The target is a ribbon-helix-helix domain-containing protein from Alphaproteobacteria.

Target sequence: MLNLDDAKLEKHSVTIAGHRTSISLEKGFWRHLRRLAKEQDLSMNELVRLIDEARTGSLSGALRAFVLQSLEKAQ

Starting nanobody (VHH), numbered sequentially along the chain: DVQLVESGGGLVQAGGSLRLSCAASGFTFRSYKMYWGRQAPGKGREWVSDISAGKGNTYYASSVKGRFTISRDNAKNTLYLQMNNLKPEDTALYYCVKAELVGVRVDRVWGQGTQVTVSS

Folding the sequences together gives this model.
Amino acid sequence: MLNLDDAKLEKHSVTIAGHRTSISLEKGFWRHLRRLAKEQDLSMNELVRLIDEARTGSLSGALRAFVLQSLEKAQ
Amino acid sequence: DVQLVESGGGLVQAGGSLRLSCAASGFTFRSYKMYWGRQAPGKGREWVSDISAGKGNTYYASSVKGRFTISRDNAKNTLYLQMNNLKPEDTALYYCVKAELVGVRVDRVWGQGTQVTVSS
């Protein structure tokens, strides 16, 4: 059965380029981002900023891609 | 070889100031995010401040915002941390870090650190 709780959008504020930026991602993506940051001894804000500096498209898209690729490598 | 060498630490009275430097070599300094971390005795490592590549946007932990200033001189391959209004709780080993996202992993290179001791 598909877990539809993970599909709920959550908005989190992150400081990027000296400004608070609100980012909306599905709950499941936030859970994995938090886990992945903790695994590397990073805060969520630090991980988001590192991804922001590396991205070529939207930040939301880059965050989702990061989670997807991290889960693929875990297999 | 990537090398990061910190200097400028020492003993200072509360309310005082110090300027830390980190001399970087072995990589194109201006192309990388740099940050300062610290570790107090018996505590885990704590992020203090970071600066993005190039001329760099700056970010600070709430505990140091308004008192500390990170900067970089890309011509001299040097990272700085100006610390003002120092408090005893700022006592720690301060180290600079080169951070890079490689795939989905964050690669970090650490300096040896420079000790800052703030007496009351």

All structures and binding effects here are model predictions, and experiments might show something different.

The first design changes arginine 105 to leucine and valine 106 to isoleucine in CDR3, which leaves the nanobody a weaker predicted binder than the starting sequence, our initial reference. Arg105 only grazes target Gln40, whereas Val106 hydrogen-bonds to it through the backbone and packs against target Gln40, Leu42 and Leu50. The variant cannot be placed reliably on the target, so its contacts are unknown. Neither substitution is kept.

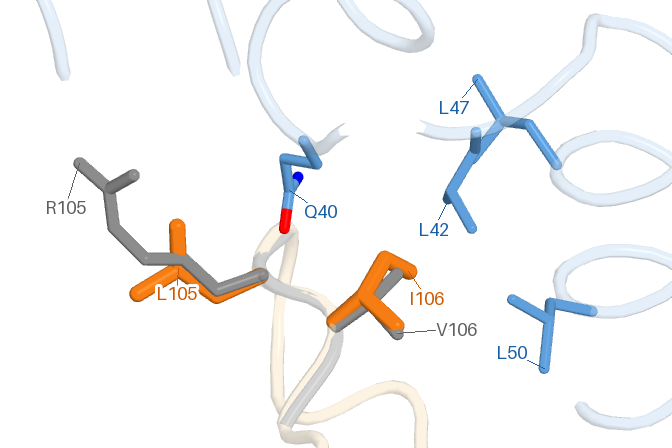
Valine 106 to isoleucine and arginine 105 to leucine near target Gln40, Leu42 and Leu50, with old side chains gray, new ones orange and target residues blue. Throughout, dashed lines are the polar contacts of just the one model drawn; a bond that most other predictions lack is treated as absent in the text.

For aspartate 50 to histidine in CDR2, the prediction flags a loss of affinity. Asp50 forms a salt bridge with target Arg49, despite lying near the similarly charged target Glu46. The variant's pose is uncertain, but a mostly neutral histidine is unlikely to replace that charge pairing. Asp50 stays.

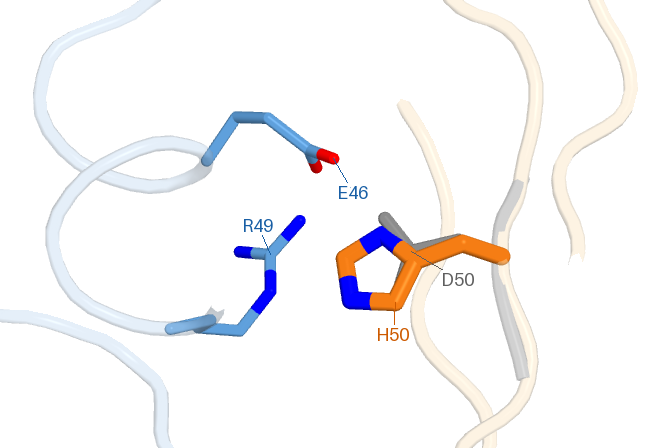
Aspartate 50 to histidine, overlaid on the reference pose, with target Glu46 and Arg49.

The model says that lysine 33 to glutamate in CDR1, with arginine 105 to tryptophan in CDR3, greatly weakens the interface. Lys33 rests on target Leu50 and forms a salt bridge with target Glu53, although the positive target Arg49 is close by. No dependable pose emerges for the variant. Glutamate could repel Glu53, but the bulky tryptophan may also contribute, and both are dropped.

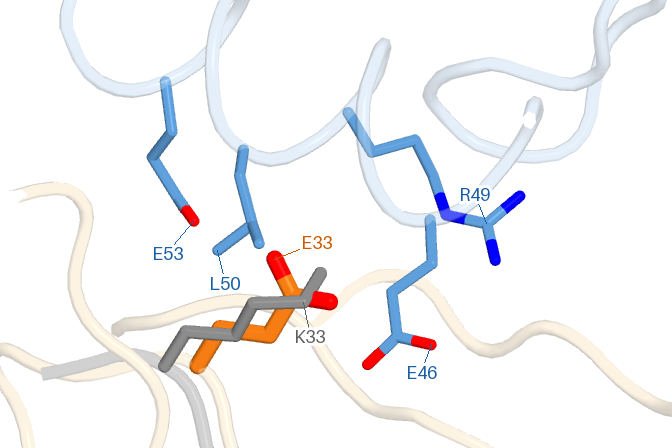
Lysine 33 to glutamate among target Glu46, Arg49, Leu50 and Glu53.

Where the design changes serine 52 to asparagine in CDR2 and arginine 108 to threonine in CDR3, predicted affinity slips. Ser52 hardly reaches target Glu53, while Arg108 hydrogen-bonds to the backbone of target Gln40 and leans on target Leu42. Threonine may be too short to do the same, though this paired change yields no trustworthy structure to check. The reference stands.

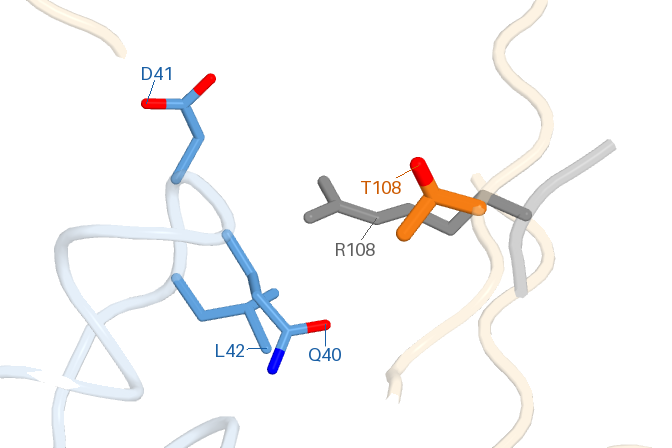
Arginine 108 to threonine beside target Gln40, Asp41 and Leu42.

When introduced together into CDR3, leucine 101 to tyrosine and arginine 108 to aspartate severely impair predicted binding. Leu101 sits against the hydrophobic target residues Ile51 and Phe66, where a larger, more polar ring may fit poorly. Aspartate, meanwhile, lacks the reach and hydrogen-bond donors of Arg108. With the variant's placement unresolved, either explanation is possible. Both substitutions are discarded.

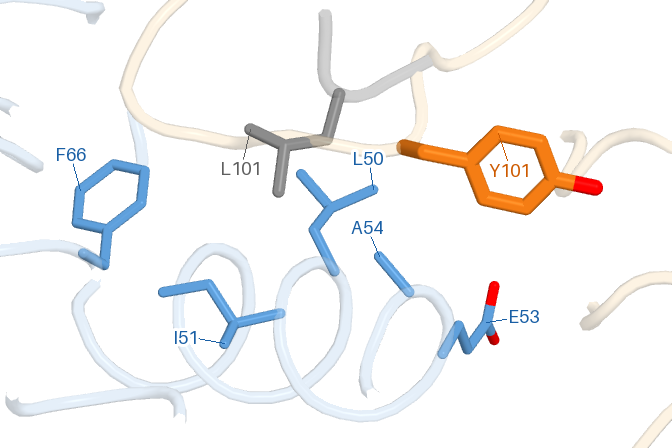
Leucine 101 to tyrosine, overlaid on the reference pose, near target Ile51, Ala54 and Phe66.

After changing valine 104 to histidine and arginine 105 to threonine in CDR3, computed binding is worse than that of the reference. Val104 makes a backbone hydrogen bond to target Gln40 and nestles against target Phe66, Gln69 and Ser70. A polar ring may suit this helical surface less well, but the model offers no firm pose and cannot separate the two substitutions. Neither is retained.

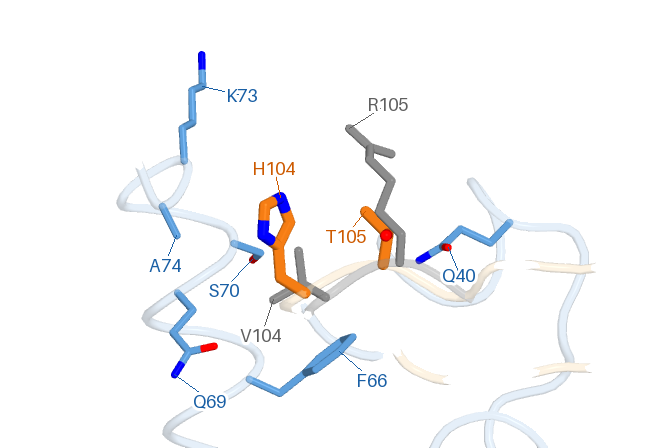
Valine 104 to histidine and arginine 105 to threonine near target Gln40, Phe66, Gln69 and Ser70.

Valine 102 to lysine leaves the nanobody about as good a binder in the prediction. Neither side chain makes a lasting contact with the target, which probably explains why this CDR3 position tolerates a new charge. With nothing gained, the reference keeps Val102.

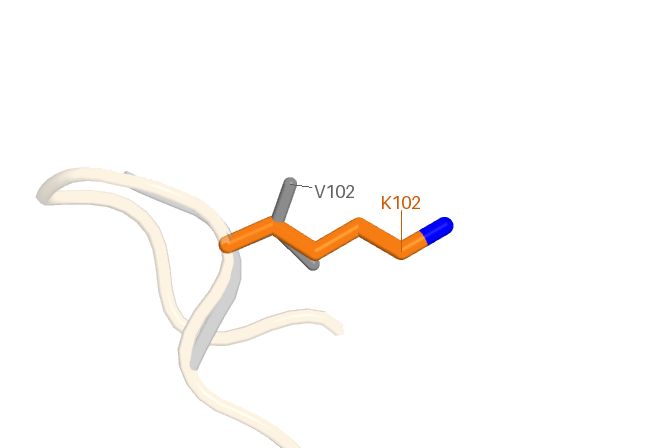
Valine 102 to lysine, with no target residue near enough to draw.

For threonine 58 to isoleucine in CDR2, the prediction flags an affinity gain. Thr58 has no persistent target contact, whereas Ile58 forms a backbone-to-backbone hydrogen bond with target Gly18. Binder Ala53 also gains a backbone hydrogen bond to target Glu53. In exchange, binder Lys33 loses its salt bridge, and binder Tyr59 loses its packing against target Ile16 and its hydrogen bond to target Ala17. Because the new bonds use the binder's backbone, isoleucine probably acts indirectly, by adjusting how CDR2 sits. This design becomes the reference.

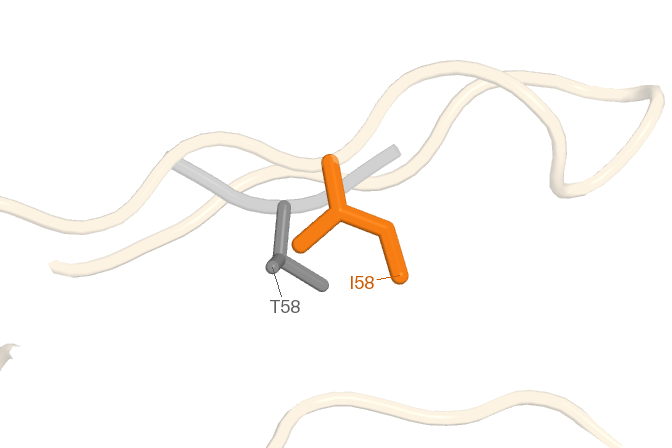
Threonine 58 to isoleucine, shown without any target residues.

The model says that aspartate 50 to glutamate in CDR2, with valine 104 to leucine in CDR3, weakens the interface. Glu50 keeps the salt bridge to target Arg49 and adds packing there, while Leu104 retains valine's contacts and also reaches target Lys73. Binder Tyr59 regains its hydrogen bond to target Ala17, but Ile58 loses its bond to target Gly18. The longer side chains may nudge the binder out of position even as they add contacts. Neither is carried forward.

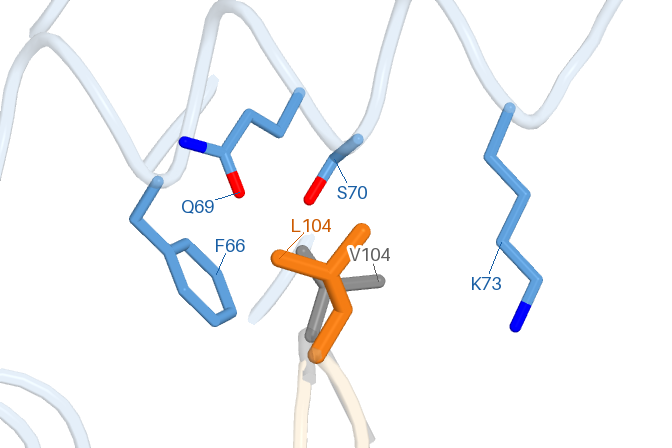
Valine 104 to leucine against target Phe66, Gln69, Ser70 and Lys73.

Where the design changes lysine 33 to phenylalanine in CDR1 and glutamate 100 to glutamine in CDR3, predicted affinity climbs sharply. Lys33, now lacking its salt bridge, touches target Glu53 and holds a positive charge near target Arg49. Phe33 removes that charge and packs against both target Leu50 and Glu53, and binder Arg108 recovers its packing on target Leu42. Position 100 makes no stable contact before or after. Phenylalanine is therefore the more obvious explanation, although neutralizing Glu100 may matter too. Both substitutions join Ile58 in the new reference.

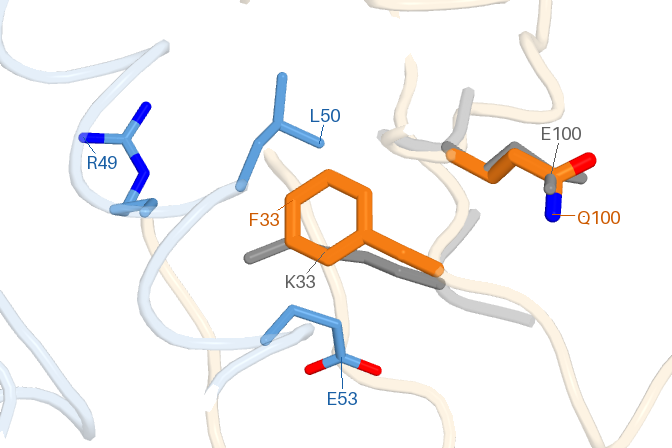
Lysine 33 to phenylalanine and glutamate 100 to glutamine, with target Arg49, Leu50 and Glu53.

When introduced into this reference, valine 106 to tyrosine in CDR3 impairs predicted binding. Tyr106 preserves the backbone hydrogen bond to target Gln40 and still meets target Leu42 and Leu50, but it no longer packs against Gln40. Compact valine seems to fit among these residues better than a long aromatic side chain, and it stays.

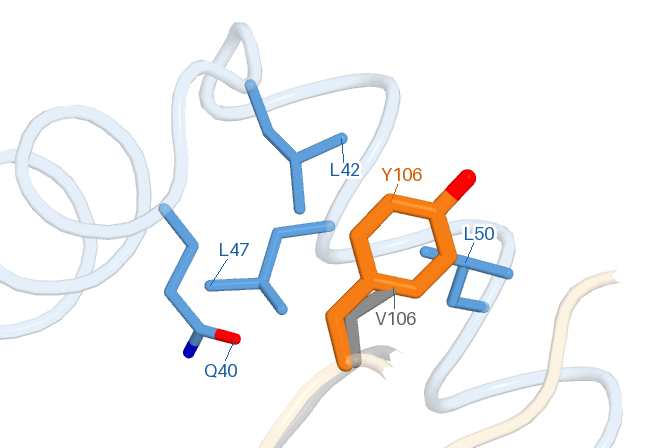
Valine 106 to tyrosine among target Gln40, Leu42, Leu47 and Leu50.

After changing tyrosine 59 to glutamine in CDR2, modelled binding is far worse than that of the reference. Tyr59 lies against target Thr15 and Arg49. Gln59 keeps both partners, adds target Ile16 and Ala17, and hydrogen-bonds to the backbone of target Gly18. In the binder's framework, Trp47 trades contact with target Leu42 for Arg49. These contacts do not readily explain so large a loss, though tyrosine's broad ring may pack in a way that a flexible side chain cannot. Tyr59 is retained.

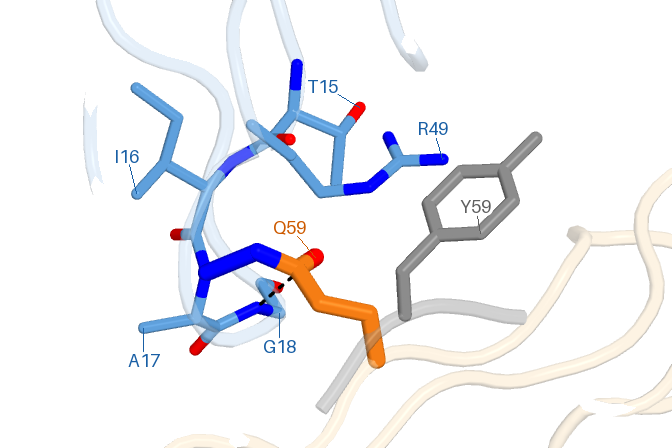
Tyrosine 59 to glutamine near target Thr15, Ile16, Ala17, Gly18 and Arg49.

Arginine 108 to serine in CDR3 leaves the nanobody a weaker predicted binder. Arginine's hydrogen bond to the backbone of target Gln40 and its packing against target Leu42 both disappear, and serine makes no lasting contact in their place. This single substitution suggests that reach matters here, consistent with the earlier designs containing threonine or aspartate. The reference keeps Arg108.

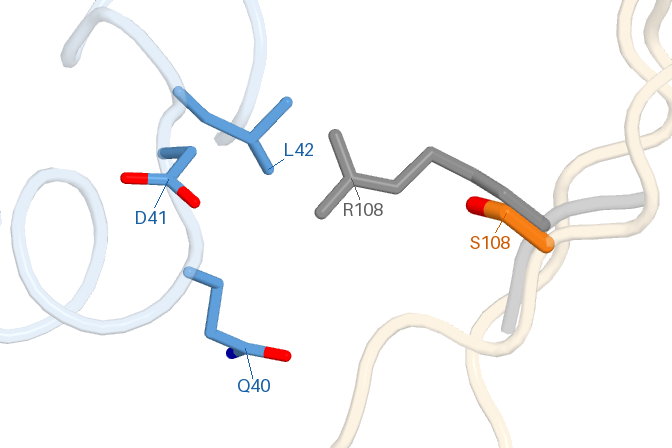
Arginine 108 to serine beside target Gln40, Asp41 and Leu42.

For phenylalanine 33 to tyrosine in CDR1, with alanine 53 to serine in CDR2, the prediction flags a loss of affinity. Tyr33 covers target Leu50 and Glu53 as phenylalanine does, and binder Ser53 keeps the backbone hydrogen bond to target Glu53 while adding one from its side chain. The contacts do not account for the decline. One possibility is that stripping water from either new hydroxyl costs more than the interface repays. Both substitutions are set aside.

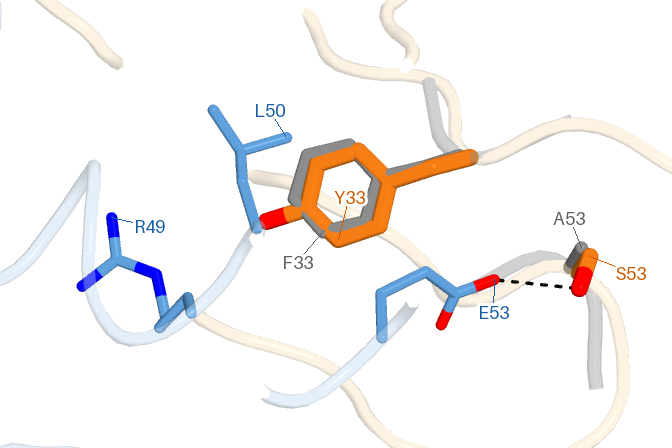
Phenylalanine 33 to tyrosine and alanine 53 to serine, with target Arg49, Leu50 and Glu53.

The model says that reverting phenylalanine 33 to lysine in CDR1 and isoleucine 58 to threonine in CDR2 greatly weakens the interface. Lys33 restores the salt bridge to target Glu53, but gives up target Leu50 and again brings positive charge near target Arg49. Thr58 loses the backbone bond to target Gly18. Elsewhere, binder Leu101 picks up target Leu50, while binder Trp47 loses target Leu42. This design differs from the start only by Gln100, so that substitution alone cannot deliver the accumulated gain. The reference is unchanged.

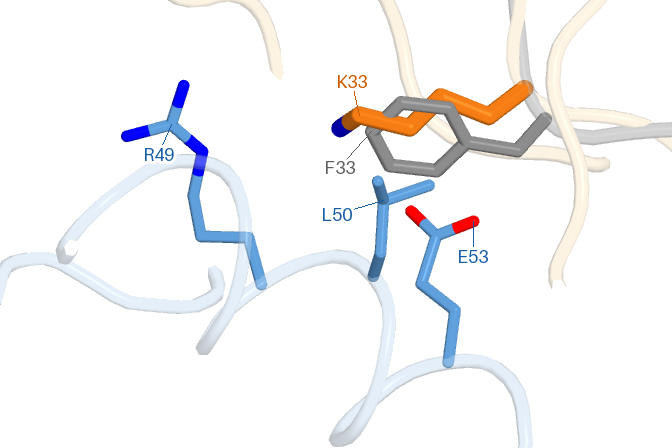
Phenylalanine 33 to lysine near target Arg49, Leu50 and Glu53.

Where the design changes phenylalanine 33 to histidine in CDR1 and tyrosine 59 to tryptophan in CDR2, predicted affinity falls steeply. His33 still touches target Leu50, but hydrogen-bonds to target Glu53 instead of packing against it. Trp59 keeps target Arg49 and loses target Thr15. The effects spread: binder Lys55 meets target Asp52 and Glu53, binder Asn57 moves from target Ala17 to Ile16, and binder Trp47 leaves target Leu42 and Glu46. This suggests a shifted fit, which either ring could cause. Neither is kept.

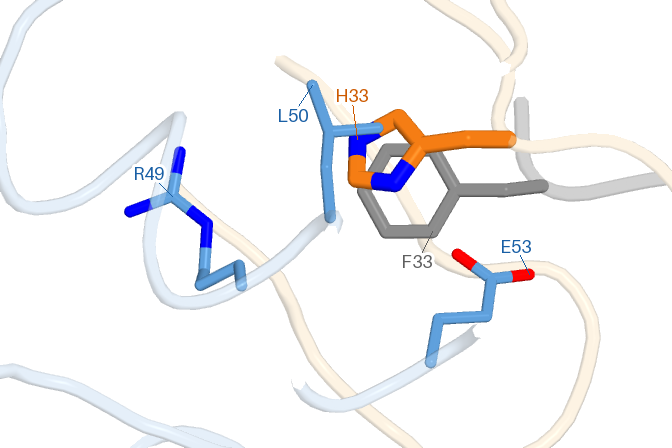
Phenylalanine 33 to histidine near target Arg49, Leu50 and Glu53.

When introduced alone, tyrosine 59 to glutamate in CDR2 severely impairs predicted binding. Glu59 still contacts target Thr15 and Arg49 and adds a hydrogen bond to the backbone of target Gly18, but forms no salt bridge with Arg49. Binder Asn57 gains a hydrogen bond to target Asp52. As in every design that replaces Tyr59, binder Trp47 loses target Leu42, hinting that tyrosine helps seat the wider interface. Tyr59 stays.

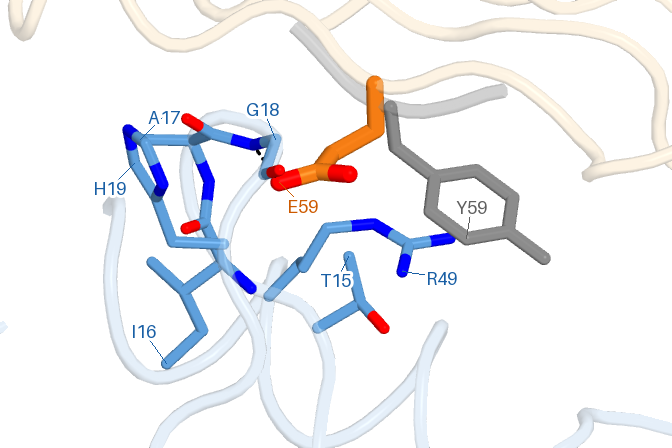
Tyrosine 59 to glutamate near target Thr15, Ala17, Gly18 and Arg49.

The best design overall combines threonine 58 to isoleucine, lysine 33 to phenylalanine and glutamate 100 to glutamine. It is predicted to bind far better than the starting nanobody, and its interface is modelled with moderate confidence.

Final sequence: DVQLVESGGGLVQAGGSLRLSCAASGFTFRSYFMYWGRQAPGKGREWVSDISAGKGNIYYASSVKGRFTISRDNAKNTLYLQMNNLKPEDTALYYCVKAQLVGVRVDRVWGQGTQVTVSS

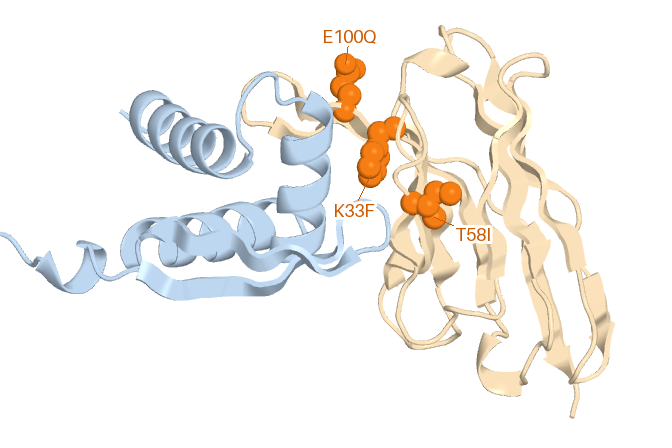
The final complex, with the target pale blue, the binder pale orange and the side chains that differ from the start as orange spheres.

Against this target, the predictions favor a binder that covers the exposed helical surface with well-sized hydrophobic side chains. At binder position 33, that means phenylalanine over target Leu50 and Glu53. Designs with charged or more polar residues there fare worse, although each comparison includes a second substitution. In CDR3, Leu101 meets target Ile51, Ala54 and Phe66, while the compact Val104 and Val106 pack nearby and hold target Gln40 through their backbones.

Around this patch, the predictions favor a short acidic side chain at binder position 50 to pair with target Arg49, and a long arginine at 108 to reach target Gln40 and Leu42. They favor isoleucine at 58, which accompanies a backbone hydrogen bond to target Gly18, and strongly favor tyrosine at 59 against target Thr15 and Arg49, with framework Trp47 resting on target Leu42 and Glu46. Binder position 102 tolerates lysine without benefit.

The predictions argue against enlarging the CDR3 hydrophobic contacts, shortening Arg108, or trading Phe33 or Tyr59 for extra polar interactions. Several designs gain a hydrogen bond or salt bridge and still lose predicted affinity, so a new contact has to be weighed against the packing it may disturb.